# Editing a minibinder against a GCN5-related N-acetyltransferase

The starting design is an 83-residue helical minibinder that rests its second and third helices and its C-terminal tail against a GCN5-related N-acetyltransferase from Alteromonadales.

Target: MLTNKWGSAPDLKWWRFDALDVHQLYAVLRLREQVFMLEQNSLYEELDNLDQQSEHLLATADGELMGYLRLLAPAVGPVKLGRIVLAKAARGTGLGPTLIREGLARAASQYPSRPVKISAQLALKDYYGQFGFVGTSEPYDDGGVLHLDMVKAAE

Starting design: MLVRRFGGNLTEEDKEALREAADLVERVLKKGQLSSEDFRRLGDLAKQLREIADSENTDEESVKIAENALRGIDYIIEKYLSR

Predicted complex (target, then binder):
Amino acid sequence: MLTNKWGSAPDLKWWRFDALDVHQLYAVLRLREQVFMLEQNSLYEELDNLDQQSEHLLATADGELMGYLRLLAPAVGPVKLGRIVLAKAARGTGLGPTLIREGLARAASQYPSRPVKISAQLALKDYYGQFGFVGTSEPYDDGGVLHLDMVKAAE
Amino acid sequence: MLVRRFGGNLTEEDKEALREAADLVERVLKKGQLSSEDFRRLGDLAKQLREIADSENTDEESVKIAENALRGIDYIIEKYLSR
């Protein structure tokens, strides 16, 4: 299992929106903007007014936000994971799979019997297949990038 | 513990996969863009590299090489995780 070279694994913690302090919220939104919009050169509505009702997984090391995942449980239908993002320094360290597995574990624990849905970039279909996700839609454009819906059945 | 019990040599196919993974990762990082063909090939290589790293017949050094290549592939892919 990979650990960071700083001598400690990132600390993973779940937060409700109203429990985030302003510095945590700013760090999350900054990381999402940097990766999803600036690195991917993609314009879309990143602040979608769903953060307020979502659960937020923050992975931190040495006071720095290294990774993040958002869990949204609508009133009906599947639990949604999204906004899955890593700082450049955390990529290739094992944190990506760790975030996804923690999101799935949270969904199974907090919302048993509900399947889990993601909107995945089409090119990553096989990557997400490793976690048990199966494609459930035709490809569609989202912010200039082809995506598809994928669902993992409830365990 | 006997060395011959743990000494598995990589096949030529596995050695080629390791070389191709290293080369492709380097090229993609250098050009700064990832084509759909690159995504598909990186995915195929990652599957083979995981098999190499998980095999009980693979020597410790080859496991480290495969794991390092997988980290490089993951580094590239993890820019594009689910929005």

Helix 2 meets the target around Ala123, helix 3 reaches target Arg91 and Tyr127, and the tail pairs its backbone with target Arg83 and Ile84. All structures and outcomes here are computed, not measured in a lab.

Each trial edits the baseline, the best design so far, and only improvements are carried forward.

## Phe39 to Arg, Arg50 to Ala

Binder Phe39 lies against target Ala123 and Leu124, and binder Arg50 hydrogen-bonds to target Gln130. Are these edits likely to strengthen binding?

No, they are predicted to weaken it. No reliable pose emerges, so the cause is uncertain, though both edits replace an interacting side chain.

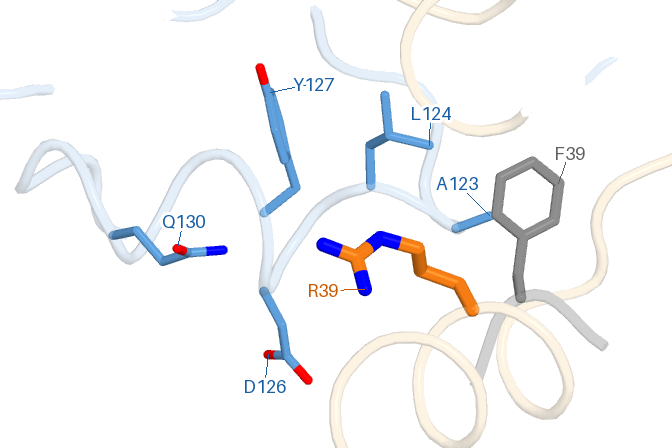
Phe39 to Arg near target Ala123 and Leu124, with the old side chain gray, the new one orange and target residues blue. These views use one predicted model apiece and draw its polar contacts as dashes; the text follows the consensus of the predictions, so the two can differ.

## Ile77 to Tyr, Arg83 to His

Binder Ile77 touches target Leu124 and Tyr127. Binder Arg83 lies against target Phe36 and Tyr44 and hydrogen-bonds to Gln40, Ser42 and Asp142. Is this variant a stronger binder?

No, it is predicted to bind about as well. Both new residues keep the packing, and a bond from histidine to target His147 may offset the three lost.

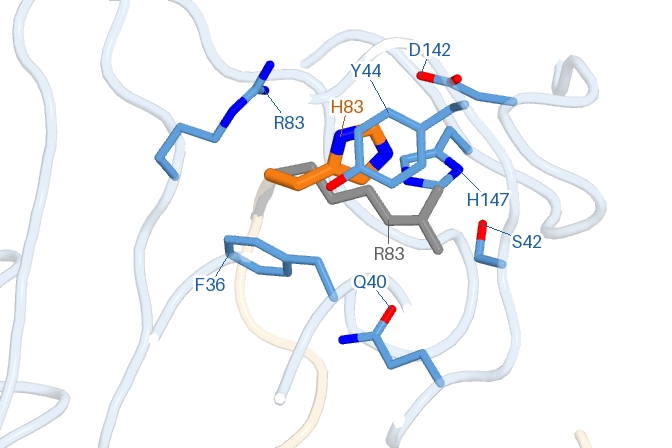
Arg83 to His among target Phe36, Tyr44 and His147.

## Ile77 to Met, Glu78 to Tyr

Binder Ile77 meets target Leu124 and Tyr127, while Glu78 touches target Leu86 and Arg91 and bonds to the Gly92 backbone. Should this variant bind worse than the baseline?

Yes, far worse in the prediction, with no dependable placement. A bulky ring may not fit glutamate's site, but this trial cannot separate the edits.

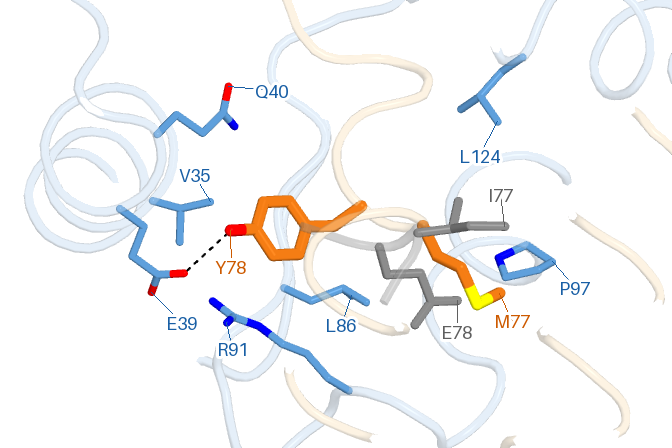
Glu78 to Tyr and Ile77 to Met, with target Leu86, Arg91 and Leu124.

## Arg71 to Lys, Leu81 to Arg

Binder Arg71 touches target Leu2 and Gly92, and binder Leu81 sits against target Ile84 and Tyr127. What do these edits do to affinity?

They lower predicted affinity sharply and leave the pose uncertain. Putting a charge in leucine's hydrophobic site is the likelier cause.

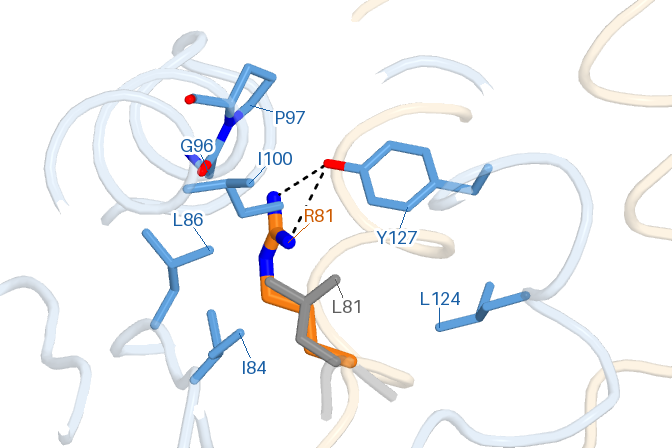
Leu81 to Arg near target Ile84, Leu86 and Tyr127.

## Phe39 to Met, Ala69 to Leu

Binder Phe39 rests on target Ala123 and Leu124, while Ala69 has no lasting target contact. Is this pair bad news for binding?

No, good news: predicted binding rises, and both edits enter the baseline. Met39 keeps both partners, which binder Leu34 now also reaches, and Glu78 gains target Gly96. Flexible methionine may allow a closer fit, or Leu69, still off the interface, may adjust the binder's own packing.

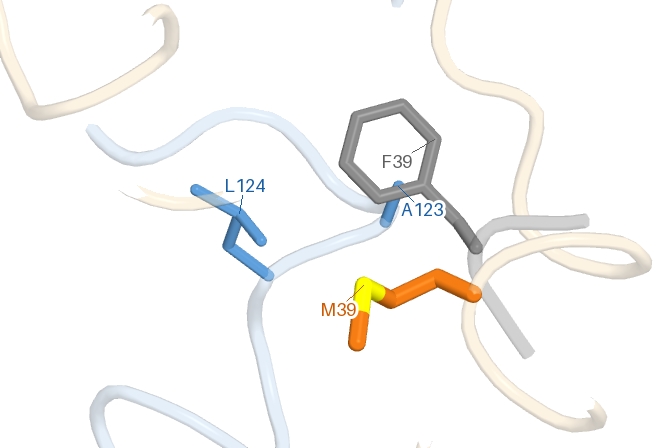
Phe39 to Met beside target Ala123 and Leu124.

## Tyr75 to Leu, Ser82 to Asn

Binder Tyr75 leans on target Arg91, and Ser82 hydrogen-bonds to the backbone of target Ser119. Is the binder worse after these edits?

Yes, it is predicted to bind worse. Leu75 still reaches Arg91, but Asn82 trades Ser119 for the backbone of target Leu81. The site may prefer compact serine, or the tyrosine ring may be missed.

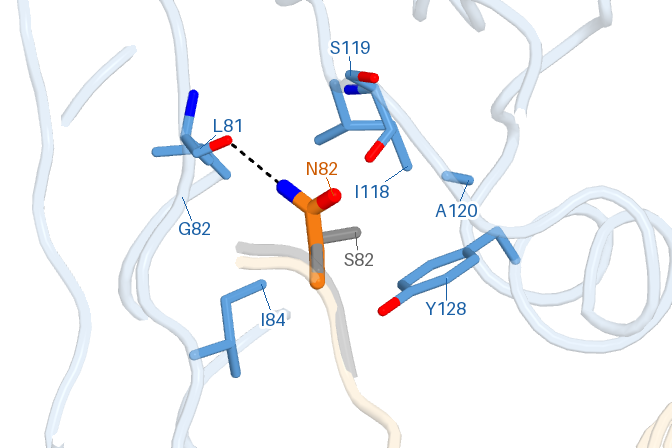
Ser82 to Asn near target Leu81, Ile84 and Ser119.

## Leu34 to Phe, Asp74 to Asn

Binder Leu34 touches target Ala123 and Leu124, while Asp74 only grazes target Gly92. Are these edits likely to strengthen binding?

No, modelled binding weakens. Phe34 loses both contacts and Asn74 remains marginal, so the ring may fit this loop poorly.

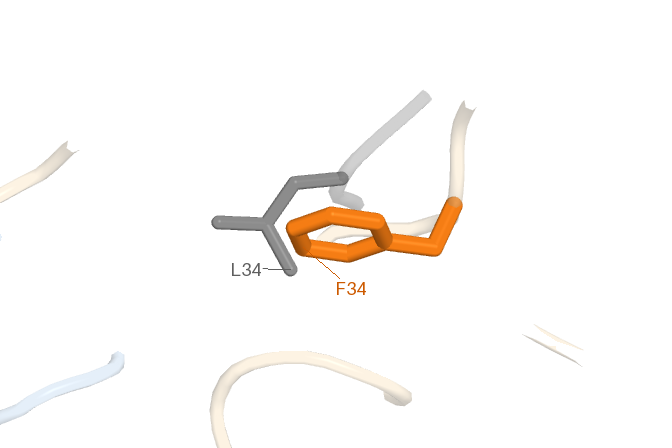
Leu34 to Phe, with the old binder laid onto the new pose and no target residue close enough to draw.

## Leu34 to Phe, Leu81 to Phe

Binder Leu34 meets target Ala123 and Leu124, and binder Leu81 meets target Ile84 and Tyr127. Do two phenylalanines make a stronger binder?

No, a weaker one is predicted. Phe81 adds target Leu86, Gly96 and Ile100, but Phe34 again loses contact and Met39 leaves target Ala123. Either ring could be shifting the binder's seat.

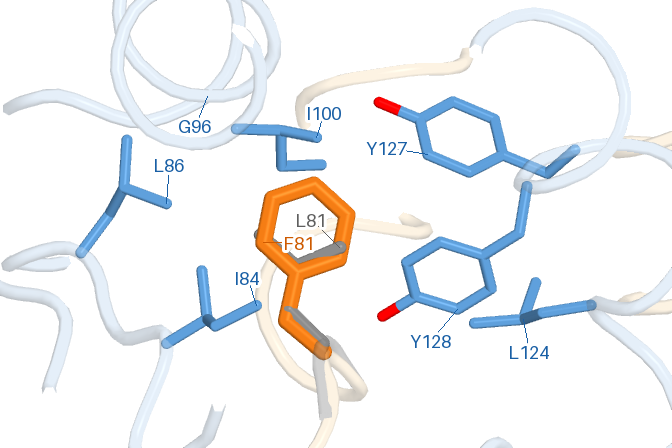
Leu81 to Phe among target Ile84, Leu86, Ile100 and Tyr127.

## Tyr80 to Phe, Leu81 to Val

Binder Tyr80 touches target Gln40 and Gln121, while neighboring Leu81 rests on target Ile84 and Tyr127. Should this variant bind worse than the baseline?

Yes, it is expected to bind far worse, and no trustworthy pose is found. Valine may be too short for the hydrophobic site, or the glutamines may favor tyrosine's hydroxyl.

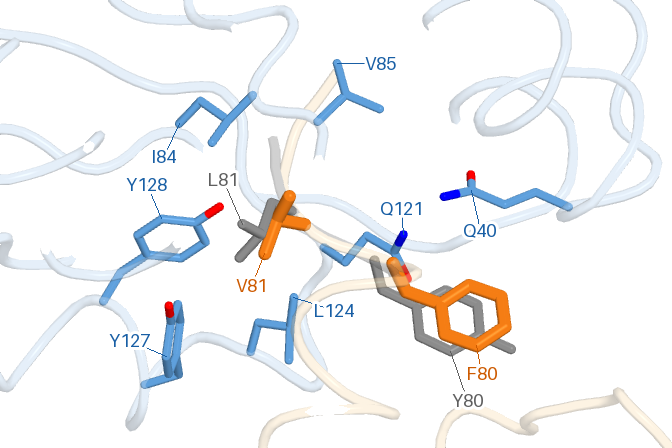
Leu81 to Val and Tyr80 to Phe, with target Gln40, Ile84, Gln121 and Tyr127.

## Met39 to Val, Arg83 to His

Binder Met39 covers target Ala123 and Leu124, and binder Arg83 hydrogen-bonds to target Gln40 and Ser42. What happens to affinity?

Predicted affinity falls. Val39 keeps its partners, though binder Leu34 loses them, and His83 bonds to target His147 instead. Histidine was tolerated in an earlier pair, so short, branched valine is the stronger suspect.

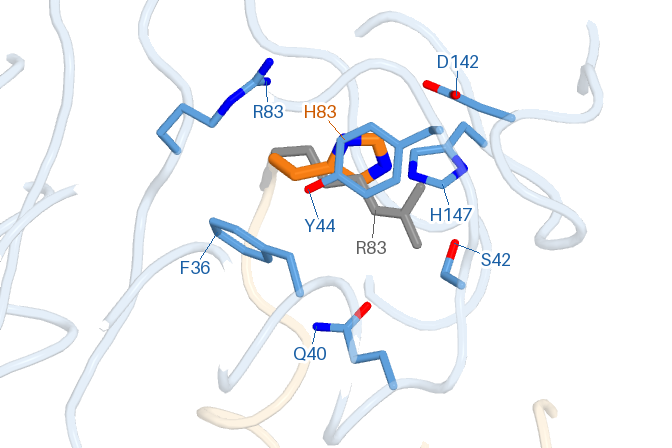
Arg83 to His with target Gln40, Ser42 and His147.

## Tyr75 to Asn, Leu81 to Phe

Binder Tyr75 touches target Arg91, and binder Leu81 touches target Ile84 and Tyr127. Are these edits bad news?

Yes, predicted binding suffers. Asn75 adds a bond to Arg91's backbone and Phe81 again reaches more residues, but binder Leu34 loses contact. Both Phe81 variants fare worse, hinting at crowding, though neither isolates it.

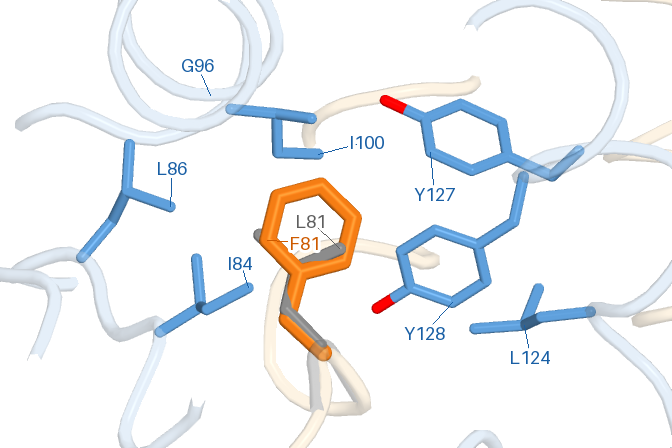
Leu81 to Phe near target Ile84, Gly96, Ile100 and Tyr127.

## Gln33 to Glu, Arg40 to Phe

Neither binder residue contacts the target steadily. Is the binder worse after these edits?

No, it is predicted to bind better, and both join the baseline. Glu33 stays off the target, while Phe40 settles on target Leu122 and Ala123, probably a useful hydrophobic contact. Binder Lys47 reaches target Asp126 and Glu78 bonds to target Tyr127. Binder Leu34 loses its contacts, so they appear dispensable here.

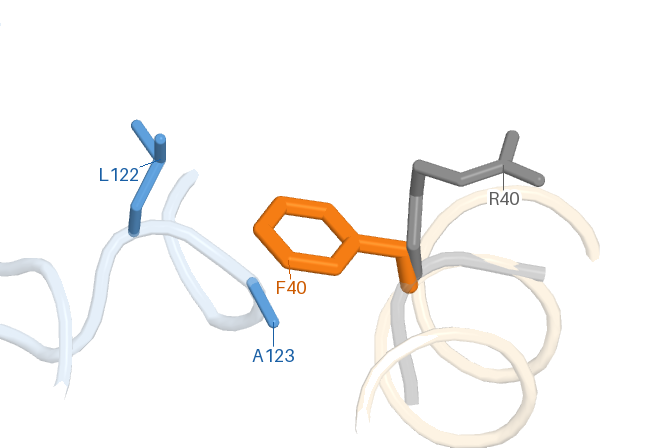
Arg40 to Phe by target Leu122 and Ala123, with the old binder laid onto the new pose.

## Lys79 to Gly, Arg83 to Met

Binder Lys79 touches target Glu39, Gln40 and Arg91, and binder Arg83 engages target Phe36, Tyr44, Gln40 and Ser42. Are these edits likely to strengthen binding?

No, predicted binding weakens greatly. Gly79 keeps only a backbone bond to Gln40, and Met83 turns toward target Ile84, Ile118 and Tyr128. Both losses plausibly matter, and glycine may also loosen the helix.

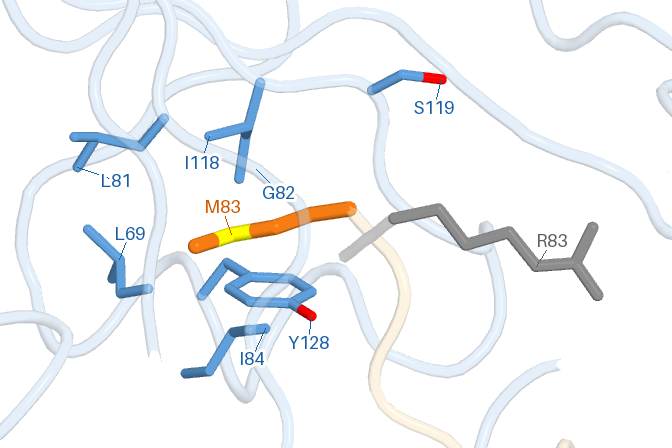
Arg83 to Met with target Leu81, Ile84, Ile118 and Tyr128.

## Val3 to Leu, Phe40 to Arg

Binder Val3 has no stable target contact, while Phe40 covers target Leu122 and Ala123. Is this variant stronger?

No, it is predicted to be far weaker. Leu3 remains off the interface, Arg40 loses Leu122, and Glu78 parts from target Tyr127. This reversal supports a role for Phe40, although Leu3 could contribute.

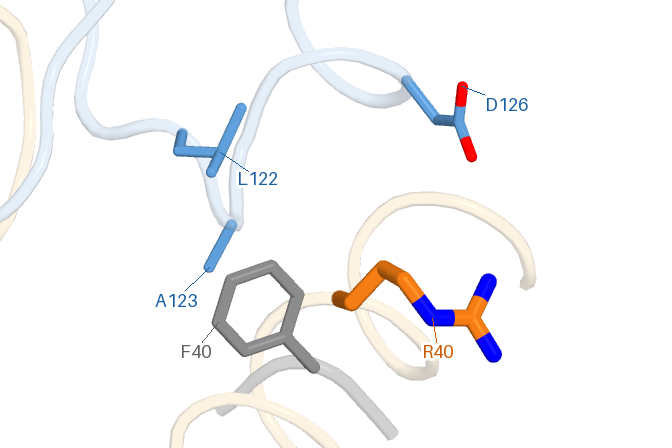
Phe40 to Arg near target Leu122, Ala123 and Asp126.

## Phe40 to Pro, Tyr75 to Val

Binder Phe40 lies on target Leu122 and Ala123, and Tyr75 on target Lys88 and Arg91. Should this variant bind worse than the baseline?

Yes, computed binding is far worse. Contacts with Leu122 and Lys88 vanish, and Glu78 again leaves target Tyr127. Both replacements are smaller and less suited to helices, which probably adds to the cost.

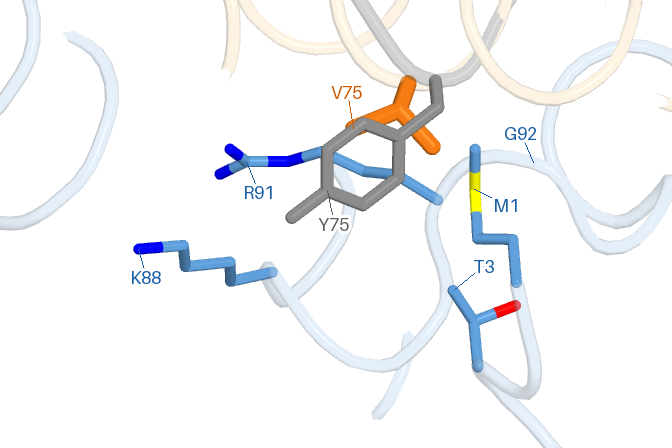
Tyr75 to Val beside target Lys88 and Arg91.

## Leu24 to Ile, Ile77 to Met

Binder Leu24, in helix 1, is off the interface, while Ile77 touches target Leu124 and Tyr127. What do these edits do to affinity?

They raise predicted affinity, and both are kept. Ile24 makes no steady target contact, Met77 touches only Leu124, and Ser82 gains a bond to target Tyr128. The tail may seat better, though the contacts do not show which edit helps. The result also points to Tyr78 as the trouble in the earlier Met77 variant.

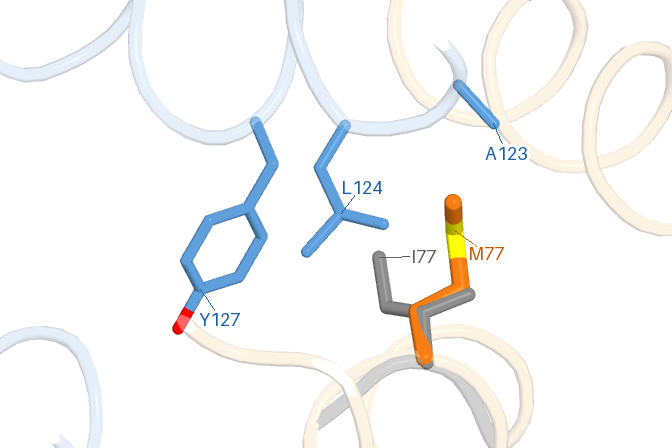
Ile77 to Met near target Ala123, Leu124 and Tyr127.

## Lys47 to Arg, Arg83 to Leu

Binder Lys47 touches target Asp126. Binder Arg83 bonds to target Ser42 and now forms a salt bridge with Asp142. Is this pair bad news?

Yes, predicted binding suffers badly, even though Arg47 gains a salt bridge to Asp126. Leu83 stays against target Phe36 and Tyr44 but loses arginine's polar links, the likely cause.

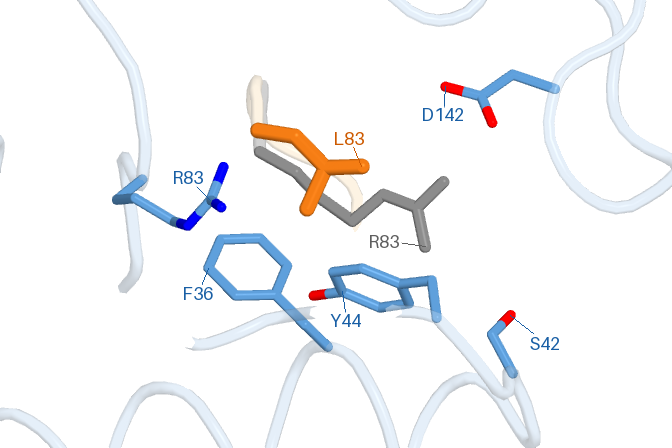
Arg83 to Leu among target Phe36, Ser42, Tyr44 and Asp142.

## The final design and what the target wants

The best design carries Leu24 to Ile, Gln33 to Glu, Phe39 to Met, Arg40 to Phe, Ala69 to Leu and Ile77 to Met. It is predicted to bind far better than the start, with a confidently modelled interface.

Final design: MLVRRFGGNLTEEDKEALREAADIVERVLKKGELSSEDMFRLGDLAKQLREIADSENTDEESVKIAENLLRGIDYIMEKYLSR

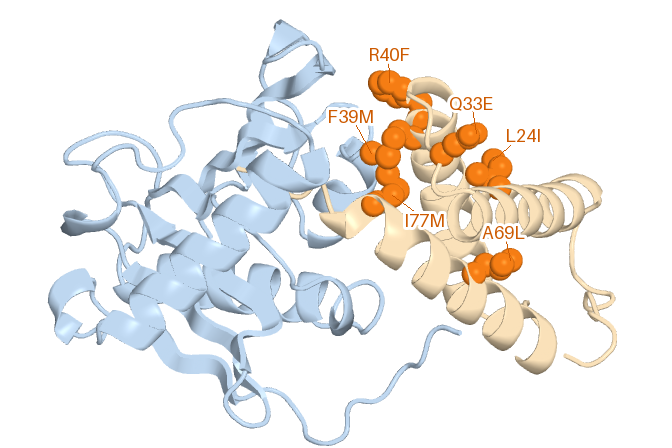
The final complex, with the target pale blue, the binder pale orange and changed side chains as orange spheres.

Because edits came in pairs, preferences at single positions are inferences. The predictions favor a tail whose backbone pairs with target Arg83 and Ile84. It carries tyrosine at 80, a medium-sized hydrophobic leucine at 81, a small hydrogen-bonding serine at 82, and arginine at 83 to reach both the aromatic rings and polar partners on the target.

On helix 3, they favor Tyr75 against target Lys88 and Arg91, Met77 on target Leu124, and the hydrogen-bonding Glu78 and Lys79. On helix 2, they favor flexible Met39 and aromatic Phe40 over the target's hydrophobic Leu122 and Ala123.

They disfavor arginine at binder positions 39, 40 or 81, resizing Leu81, shrinking Tyr75, rings at 34 or 78, purely hydrophobic residues at 83, and proline or glycine in the contacting helices.